The binder covers a patch of its target, a DUF952 domain-containing protein from Alphaproteobacteria, that runs from the face of a helix, across a short helical turn and a strand, to a cluster of charged side chains.

Target: MFKNDVIYKIIKKSEWEEAVAKGTYNGSSDDIRDGFIHFSAYDQVKGTLDKHFKDQKGLVLLKIAVERLPAEALKWEKSRNGQEFPHLYSNLDPGAVVGMEELPDHGWCGFSKDN

Starting binder: NIFTEAQLLFILRFLRRLYARADRRRERAKSGGAGSRRTIRMLERMMKGLRKLAVFYYTQLAKVLDEELRSRKRRRNQ

Folding the sequences together gives this model.
Amino acid sequence: MFKNDVIYKIIKKSEWEEAVAKGTYNGSSDDIRDGFIHFSAYDQVKGTLDKHFKDQKGLVLLKIAVERLPAEALKWEKSRNGQEFPHLYSNLDPGAVVGMEELPDHGWCGFSKDN
Amino acid sequence: NIFTEAQLLFILRFLRRLYARADRRRERAKSGGAGSRRTIRMLERMMKGLRKLAVFYYTQLAKVLDEELRSRKRRRNQ
Repeated sequence: MFKNDVIYKIIKKSEWEEAVAKGTYNGSSDDIRDGFIHFSAYDQVKGTLDKHFKDQKGLVLLKIAVERLPAEALKWEKSRNGQEFPHLYSNLDPGAVVGMEELPDHGWCGFSKDN
Repeated sequence: NIFTEAQLLFILRFLRRLYARADRRRERAKSGGAGSRRTIRMLERMMKGLRKLAVFYYTQLAKVLDEELRSRKRRRNQ
């Protein structure tokens, strides 16, 4: 049973464009180093942005349909605060992404009407 | 809305093949020695255009997939 039906990834727009053109996303340098792609639940996105992407520009927020991910590769694992985060132990098929939002250079305020 | 999921997947598969071909030509031009800076720049411009086209059609695919997900959610709540 998946914890959420959608999860999120913050990524450079240029990295996303290349992933779409190649047909696969291998993860950021940190993802590759750690051995899995880091994702966020909706309520974790702002914290991730503030902590790991401060002052970065050209970011997009990807909305990923959990049902389109290999179920055996997606794990919710505790991080340093005891809070669970979704980790994907495979490459990401861009076809699992069901939405993309360019993030403003000055911050993200959440989705307005989208559930 | 104009294209079906199958049509969008076909277009994206085609664009990805063109991108891979351009990338292989660019790598060959880099390894082939001194003289192909203009060819490399041309291929990089082509690849940039292909990335933008791929994202354009992918954005339409993502909307189709998102609507399917929302539709399933509405049916489960009835």

Every structure and every effect on binding here is computed, not measured. Each round alters the reference, the best design so far, which at first is the starting binder.

## Round 1

Problem: Binder Tyr58 rests against target Trp16, Val20, Pro94 and Val97, hydrogen bonding to the backbone of the last two. Might Tyr58Arg make a weaker predicted binder?

Solution: Not weaker; it is predicted to be stronger, in fact, and becomes the reference. Arg58 keeps those bonds and adds one to the backbone of target Gly95, while leaving Trp16. This exposed backbone probably suits a flexible side chain with a flat, hydrogen-bonding tip.

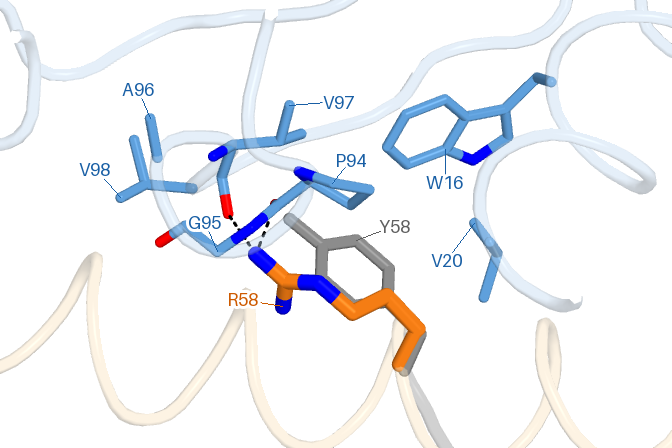
Tyr58Arg, with the old side chain gray, the new one orange, and target residues, including Trp16, Val20 and Pro94 to Val98, blue. Here and below, any dashes link polar atoms that lie close in one sampled model; the description keeps to bonds found in a majority of the models.

## Round 2

Problem: Binder Arg16 leans on target Lys22. Would Arg16Asn be expected to mature affinity?

Solution: No, it sharply erodes predicted affinity. No reliable binding arrangement emerges, so the contacts cannot explain why.

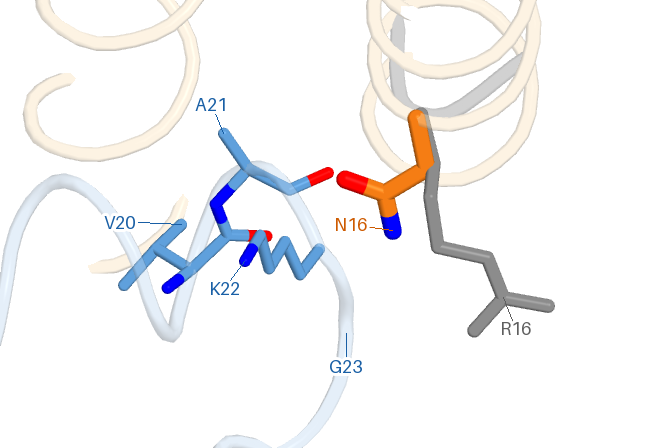
Arg16Asn overlaid on the reference pose, beside target Val20 to Gly23.

## Round 3

Problem: Binder Arg72 forms a salt bridge with target Glu67, and binder Arg76 grazes target Asp5. Is binding predicted to be better with Arg72Glu/Arg76Ala?

Solution: No, it is predicted to be far worse. Glu72 puts a negative charge beside target Glu67, and Ala76 has no lasting contact. Repulsion is the likely cause, though the changes are not separated.

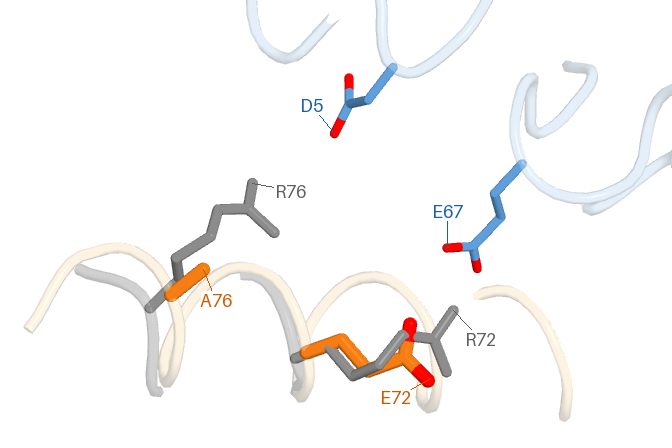
Arg72Glu/Arg76Ala with target Asp5 and Glu67.

## Round 4

Problem: Binder Tyr19 lies against target Ala21 and Lys22. Might Tyr19Gln weaken modelled binding?

Solution: Yes, modelled binding is much weaker. The binder sits differently, with Gln19 only brushing target Glu84. The ring probably helps seat the binder on the target helix.

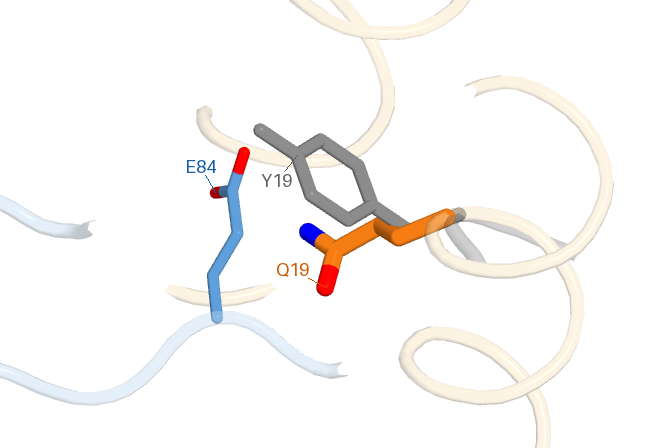
Tyr19Gln near target Glu84, with the old binder overlaid on the new pose.

## Round 5

Problem: Binder Arg51 contacts target Glu17, Glu18 and Ala21, and binder Ala62 meets target Val98. Would Arg51Thr/Ala62Ser be predicted to mature affinity?

Solution: No, predicted affinity falls steeply. Ser62 still meets target Val98, but Thr51 misses target Glu18. Binder Tyr19 and Arg58 also lose target Lys22 and Gly95, respectively, suggesting a wider loosening.

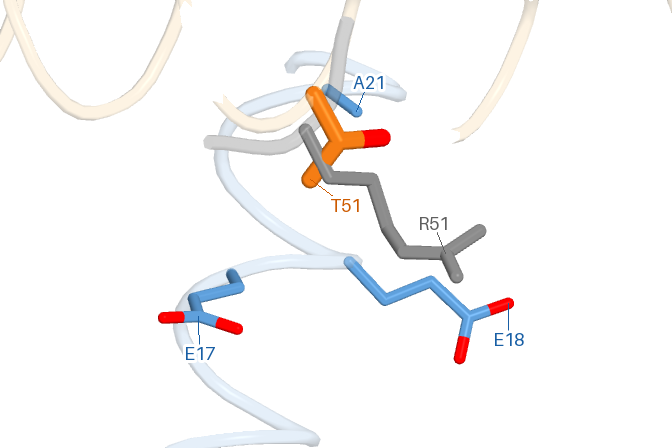
Arg51Thr with target Glu17, Glu18 and Ala21.

## Round 6

Problem: Binder Arg51 lies along target Glu17, Glu18 and Ala21, while binder Arg58 bonds to the backbone of target Pro94, Gly95 and Val97. Does modelled binding improve with Arg51Leu/Arg58Met?

Solution: No, modelled binding is worse. Leu51 retains only target Glu17, and Met58 touches target Val20 and Pro94 without hydrogen bonds. These losses may outweigh the contacts binder Arg16 gains around target Val20.

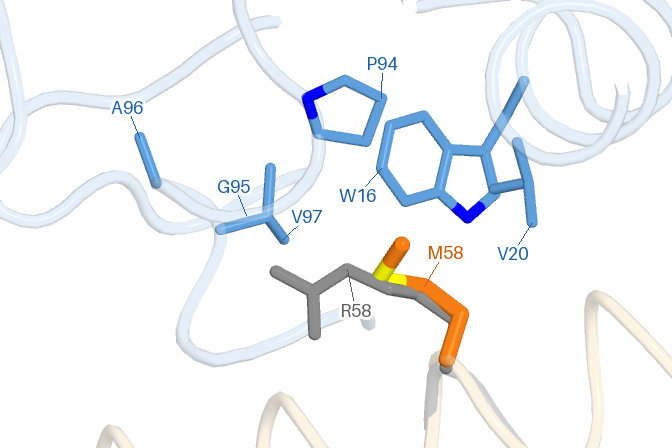
Arg58Met with target Trp16, Val20 and Pro94 to Val97.

## Round 7

Problem: Binder Val55 sits against target Glu17 and Val20, and binder Leu69 skims target Val6, Ala65, Glu67 and Val98. Might Val55Met/Leu69Phe make a weaker predicted binder?

Solution: Yes, a much weaker one is predicted. Met55 trades target Val20 for Trp16 and Met100, and Phe69 presses on target Asp5, Val6, Ala65 and Glu67. Binder Arg58 loses target Gly95, so the added bulk may disturb the fit.

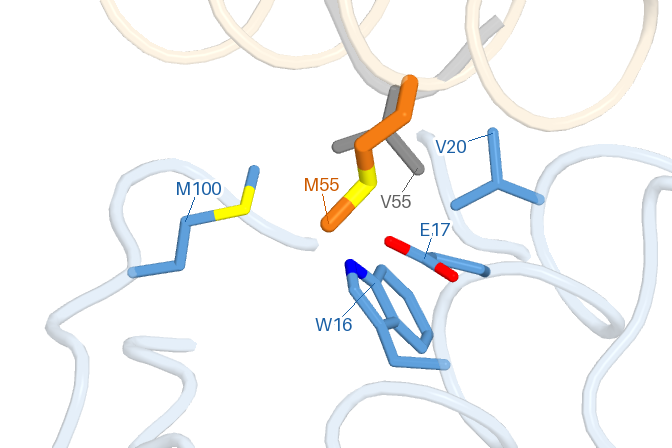
Val55Met with target Trp16, Glu17, Val20 and Met100.

## Round 8

Problem: Binder Arg16 touches target Lys22, and binder Arg58 engages target Val20, Pro94, Gly95 and Val97. Would Arg16Asn/Arg58Gln be expected to mature affinity?

Solution: Yes, it matures predicted affinity, and both changes enter the reference. Asn16 hydrogen bonds to the backbone of target Val20 and Ala21, still touching Lys22. Gln58 nestles against target Trp16, Val20 and Pro94, bonding to the Pro94 backbone. Binder Glu5 gains a salt bridge to target Arg68, and binder Tyr19 a hydrogen bond to target Glu18.

Only Gln58 distinguishes this design from that of round 2. The shorter side chain may let the binder settle where Asn16 can reach the target backbone.

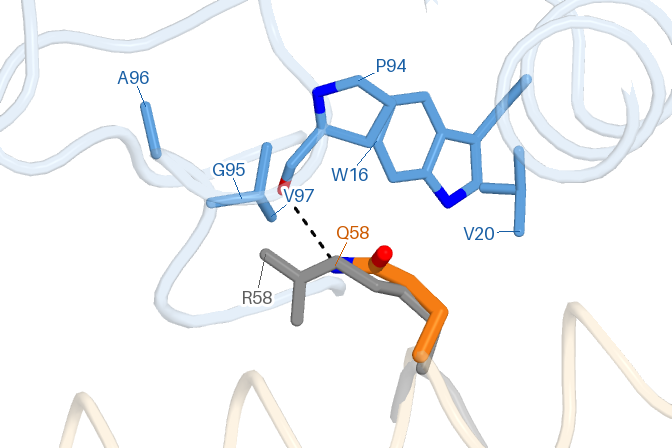
Arg58Gln with target Trp16, Val20 and Pro94 to Val97.

## Round 9

Problem: Binder Asn16 bonds to the backbone of target Val20 and Ala21, and binder Val55 contacts target Glu17 and Val20. Is binding predicted to be better with Asn16Phe/Val55Met?

Solution: No, it is predicted to be far worse. Phe16 covers target Ala21 to Gly23 without those bonds. Met55 reaches target Met100 and Trp16, and binder Gln58 loses the latter. Missing hydrogen bonds, crowding or both could be responsible.

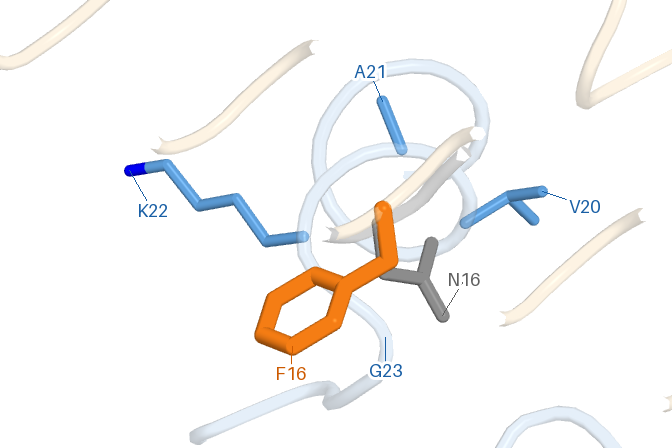
Asn16Phe with target Val20 to Gly23.

## Round 10

Problem: Binder Arg51 now forms a salt bridge with target Glu18, and binder Ala62 rests on target Val98. Might Arg51Glu/Ala62Asp weaken computed binding?

Solution: Yes, computed binding is far weaker, and the binder's placement is uncertain. Glu51 may repel the target's glutamates, and Asp62 may be poorly tolerated against a valine.

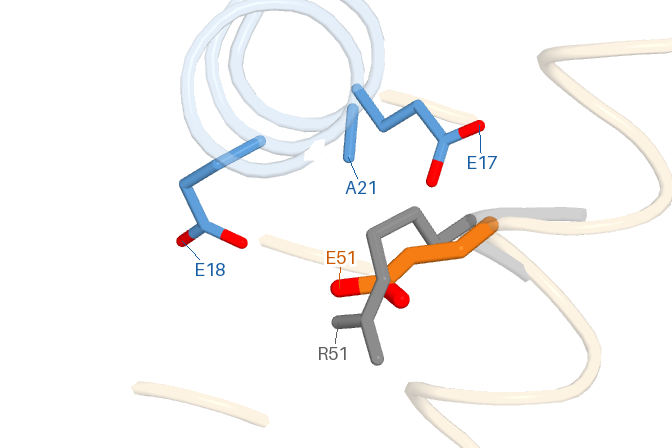
Arg51Glu overlaid on the reference pose, beside target Glu17, Glu18 and Ala21.

## Round 11

Problem: Binder Arg51 spans target Glu17, Glu18 and Ala21, and binder Ala62 meets target Val98. Would Arg51Thr/Ala62Ser be expected to mature this reference's affinity?

Solution: No, predicted affinity stays about flat, and the reference stands. Binder Thr51 and Tyr19 lose target Glu18, while Ser62 bonds to the backbone of target Val97. That bond, absent in round 5, may offset the loss.

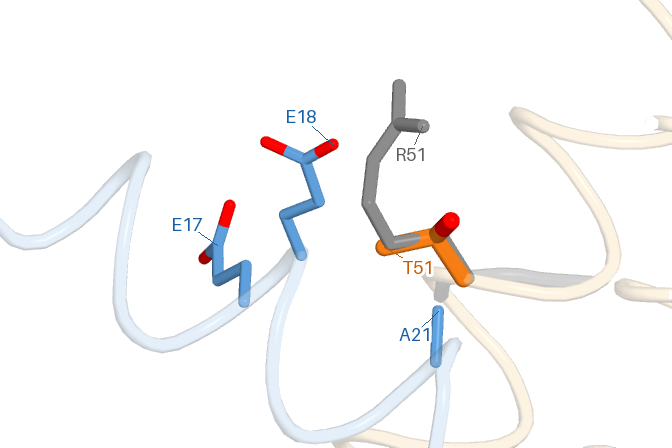
Arg51Thr with target Glu17, Glu18 and Ala21.

## Round 12

Problem: Binder Gln58 fits against target Trp16, Val20 and Pro94, and binder Leu69 grazes target Val6 and Glu67. Does modelled binding improve with Gln58Lys/Leu69Asn?

Solution: No, modelled binding is much worse, with no dependable structure to inspect. Lysine may not reproduce the amide's fit, but Asn69 could also contribute.

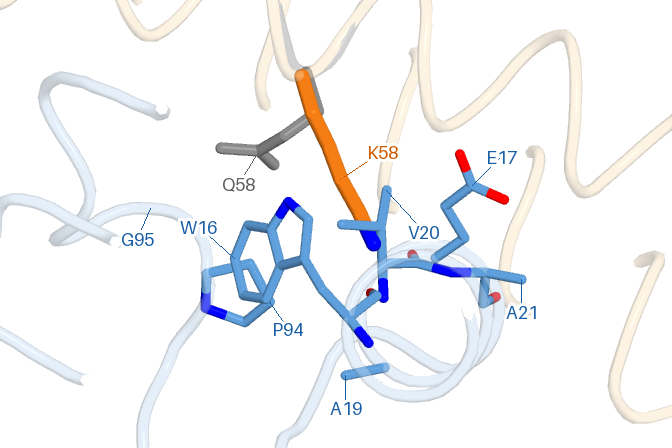
Gln58Lys overlaid on the reference pose, near target Trp16, Val20 and Pro94.

## Round 13

Problem: Binder Tyr19 hydrogen bonds to target Glu18 and lies across Ala21 and Lys22. Might Tyr19Lys make a weaker predicted binder?

Solution: Yes, a far weaker one is predicted, and it cannot be placed reliably. As in round 4, the ring appears hard to replace with a flexible polar chain.

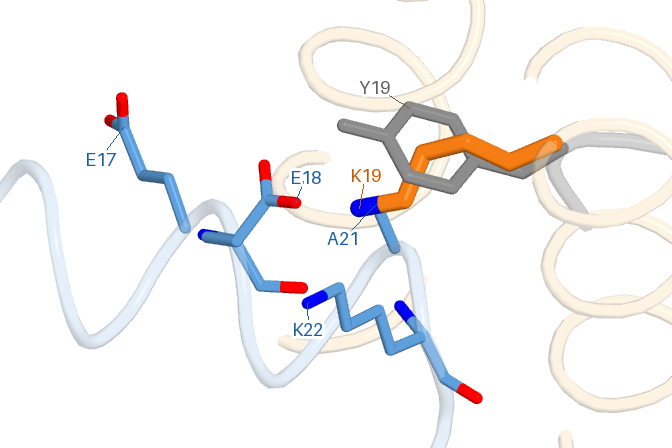
Tyr19Lys overlaid on the reference pose, near target Glu18, Ala21 and Lys22.

## Round 14

Problem: Binder Ala62 touches target Val98, while binder Glu68 has no consistent target partner. Would Ala62Asn/Glu68Lys be predicted to mature affinity?

Solution: No, predicted affinity is essentially flat, and neither change is kept. Asn62 preserves the contact and Lys68 stays free of the target, which probably leaves the interface intact.

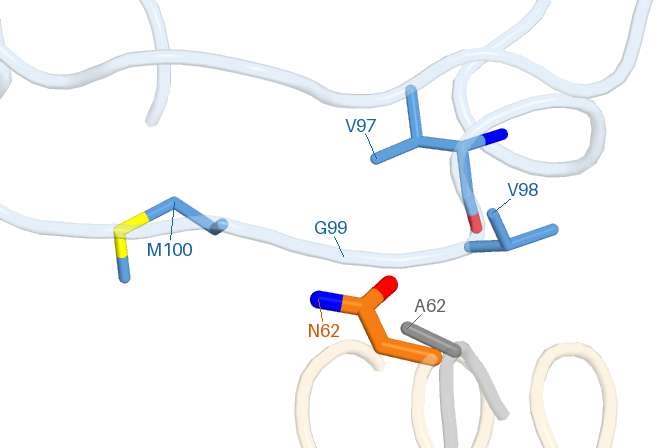
Ala62Asn with target Val97 to Met100.

## Round 15

Problem: Binder Arg51 and Lys73 form salt bridges with target Glu18 and Asp5, respectively. Is computed binding better with Arg51Val/Lys73Arg?

Solution: No, computed binding is about the same, so the reference stays. Val51 touches target Glu17 and Ala21, though it and binder Tyr19 lose target Glu18. Arg73 keeps its bridge but approaches the positive target Lys63. The bonds to target Glu18 seem dispensable here.

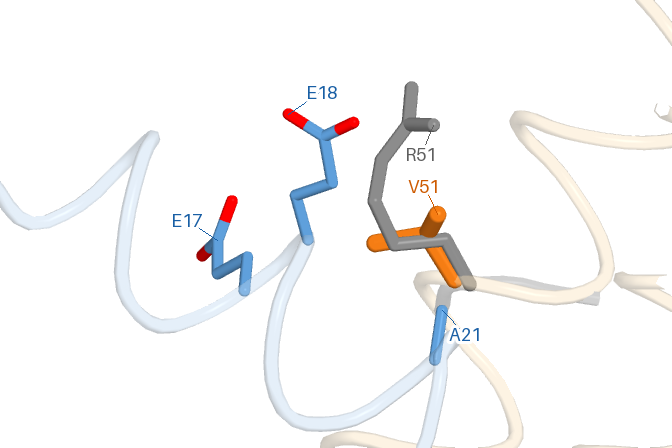
Arg51Val with target Glu17, Glu18 and Ala21.

## Round 16

Problem: Binder Ala62 sets its methyl group against target Val98. Might Ala62Asp alone weaken predicted binding?

Solution: Yes, predicted binding is much weaker, and no trustworthy complex emerges. Burying a charge against valine is probably costly. This change could by itself account for round 10, leaving the effect of Arg51Glu unknown.

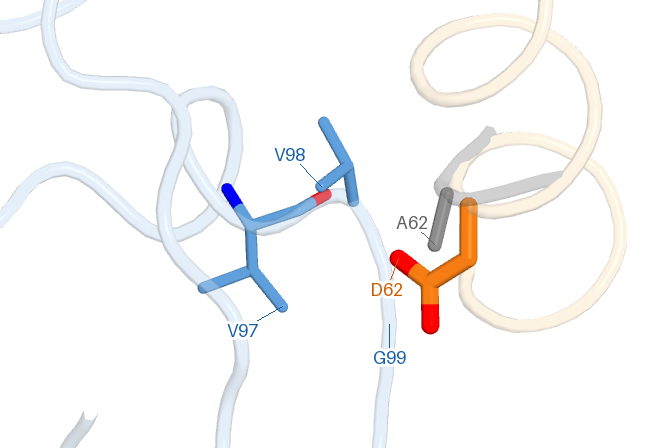
Ala62Asp overlaid on the reference pose, beside target Val97 to Gly99.

## Round 17

Problem: Binder Ala62 again starts beside target Val98. Would Ala62Asn alone be expected to mature affinity?

Solution: No, predicted affinity stays roughly level, and the reference keeps alanine. Asn62 still contacts target Val98. Since asparagine and aspartate are similar in size, charge is the likelier problem in round 16.

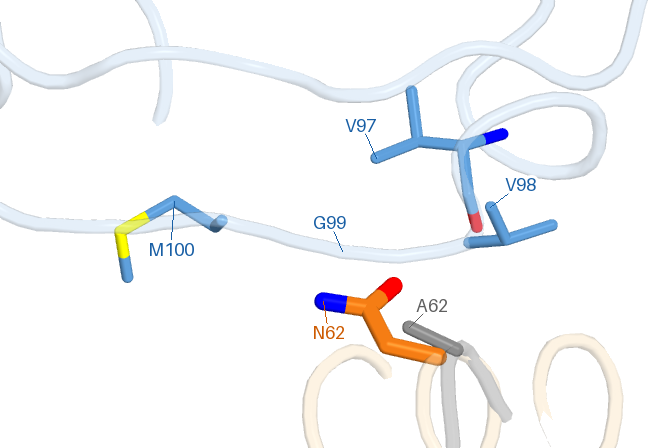
Ala62Asn with target Val97 to Met100.

## Round 18

Problem: Binder Asp66 pairs with target Lys63 and touches Val98, while binder Lys73 pairs with target Asp5. Is binding predicted to be better with Asp66Lys/Lys73Arg?

Solution: No, it is predicted to be far worse. Lys66 loses the salt bridge and only skims target Val98, and binder Gln58 loses target Trp16. Arg73 makes the same contacts as in round 15, where it is tolerated, so the charge reversal at 66 is the likelier cause.

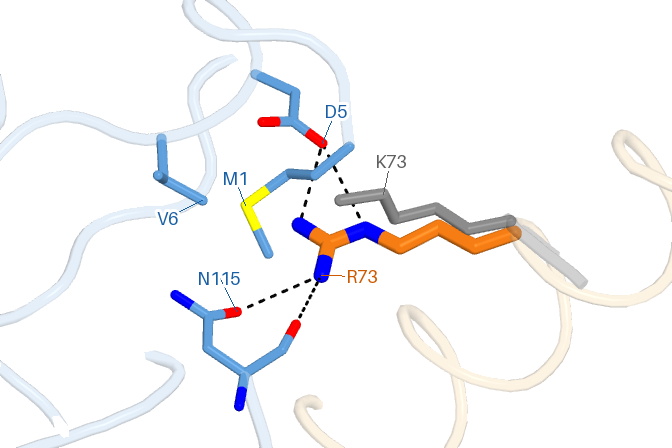
Lys73Arg with target Met1, Asp5, Val6 and Asn115.

## Round 19

Problem: Binder Glu5 forms a salt bridge with target Arg68, and binder Leu69 brushes target Val6 and Glu67. Might Glu5Tyr/Leu69Gly weaken modelled binding?

Solution: Yes, modelled binding is weaker. Tyr5 offers target Arg68 a hydrogen bond instead, Gly69 makes no stable contact, and binder Asp66 loses target Lys63 and Val98. Lost charge pairing or a helix loosened by glycine could explain it.

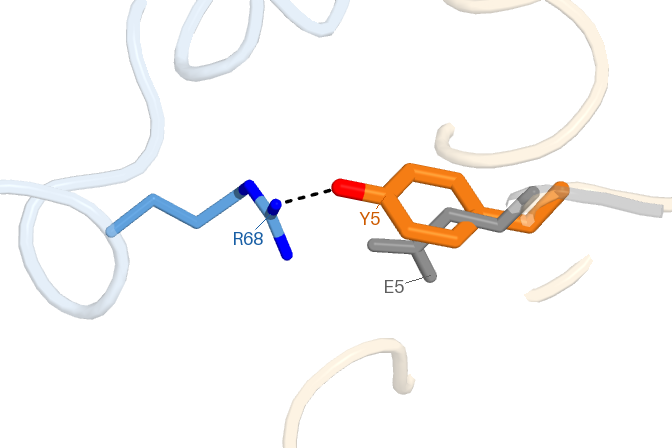
Glu5Tyr with target Arg68.

## What the target wants

The best design is that of round 8. It differs from the start by Arg16Asn/Tyr58Gln and is predicted to bind far better, with a confidently modelled interface.

Final binder: NIFTEAQLLFILRFLNRLYARADRRRERAKSGGAGSRRTIRMLERMMKGLRKLAVFYQTQLAKVLDEELRSRKRRRNQ

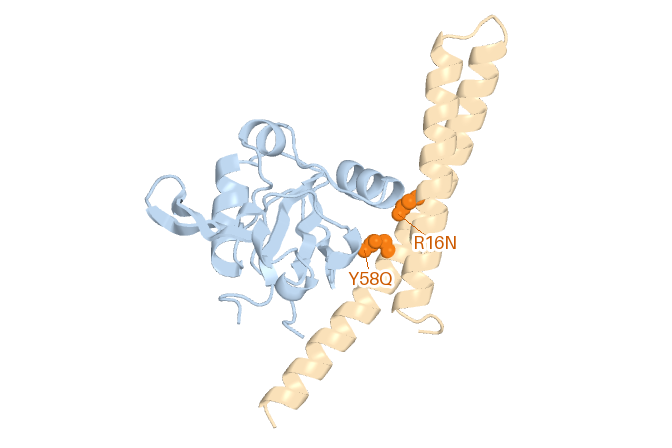
The whole final complex, with the target pale blue, the binder pale orange, and side chains that differ from the start as orange spheres.

On the binder's first helix, the predictions favor the aromatic Tyr19 over target Ala21 and Lys22, with Asn16 bonding to the nearby backbone. On the second, they favor Gln58, an amide that fits against target Trp16 and Val20 and bonds to Pro94. These choices are linked, since Asn16 fares well with Gln58 and badly with Arg58.

They also favor a compact Val55, a small uncharged residue at 62, and complementary charges: binder Glu5, Asp66, Arg72 and Lys73 opposite target Arg68, Lys63, Glu67 and Asp5, respectively. The evidence for Val55 and these charges comes only from paired changes. In the best design, binder position 51 appears to accept threonine or valine, and 73 arginine.

The predictions argue against removing the ring at binder position 19, placing aspartate at 62, and probably against adding bulk at 55 or reversing the charge at 66 or 72.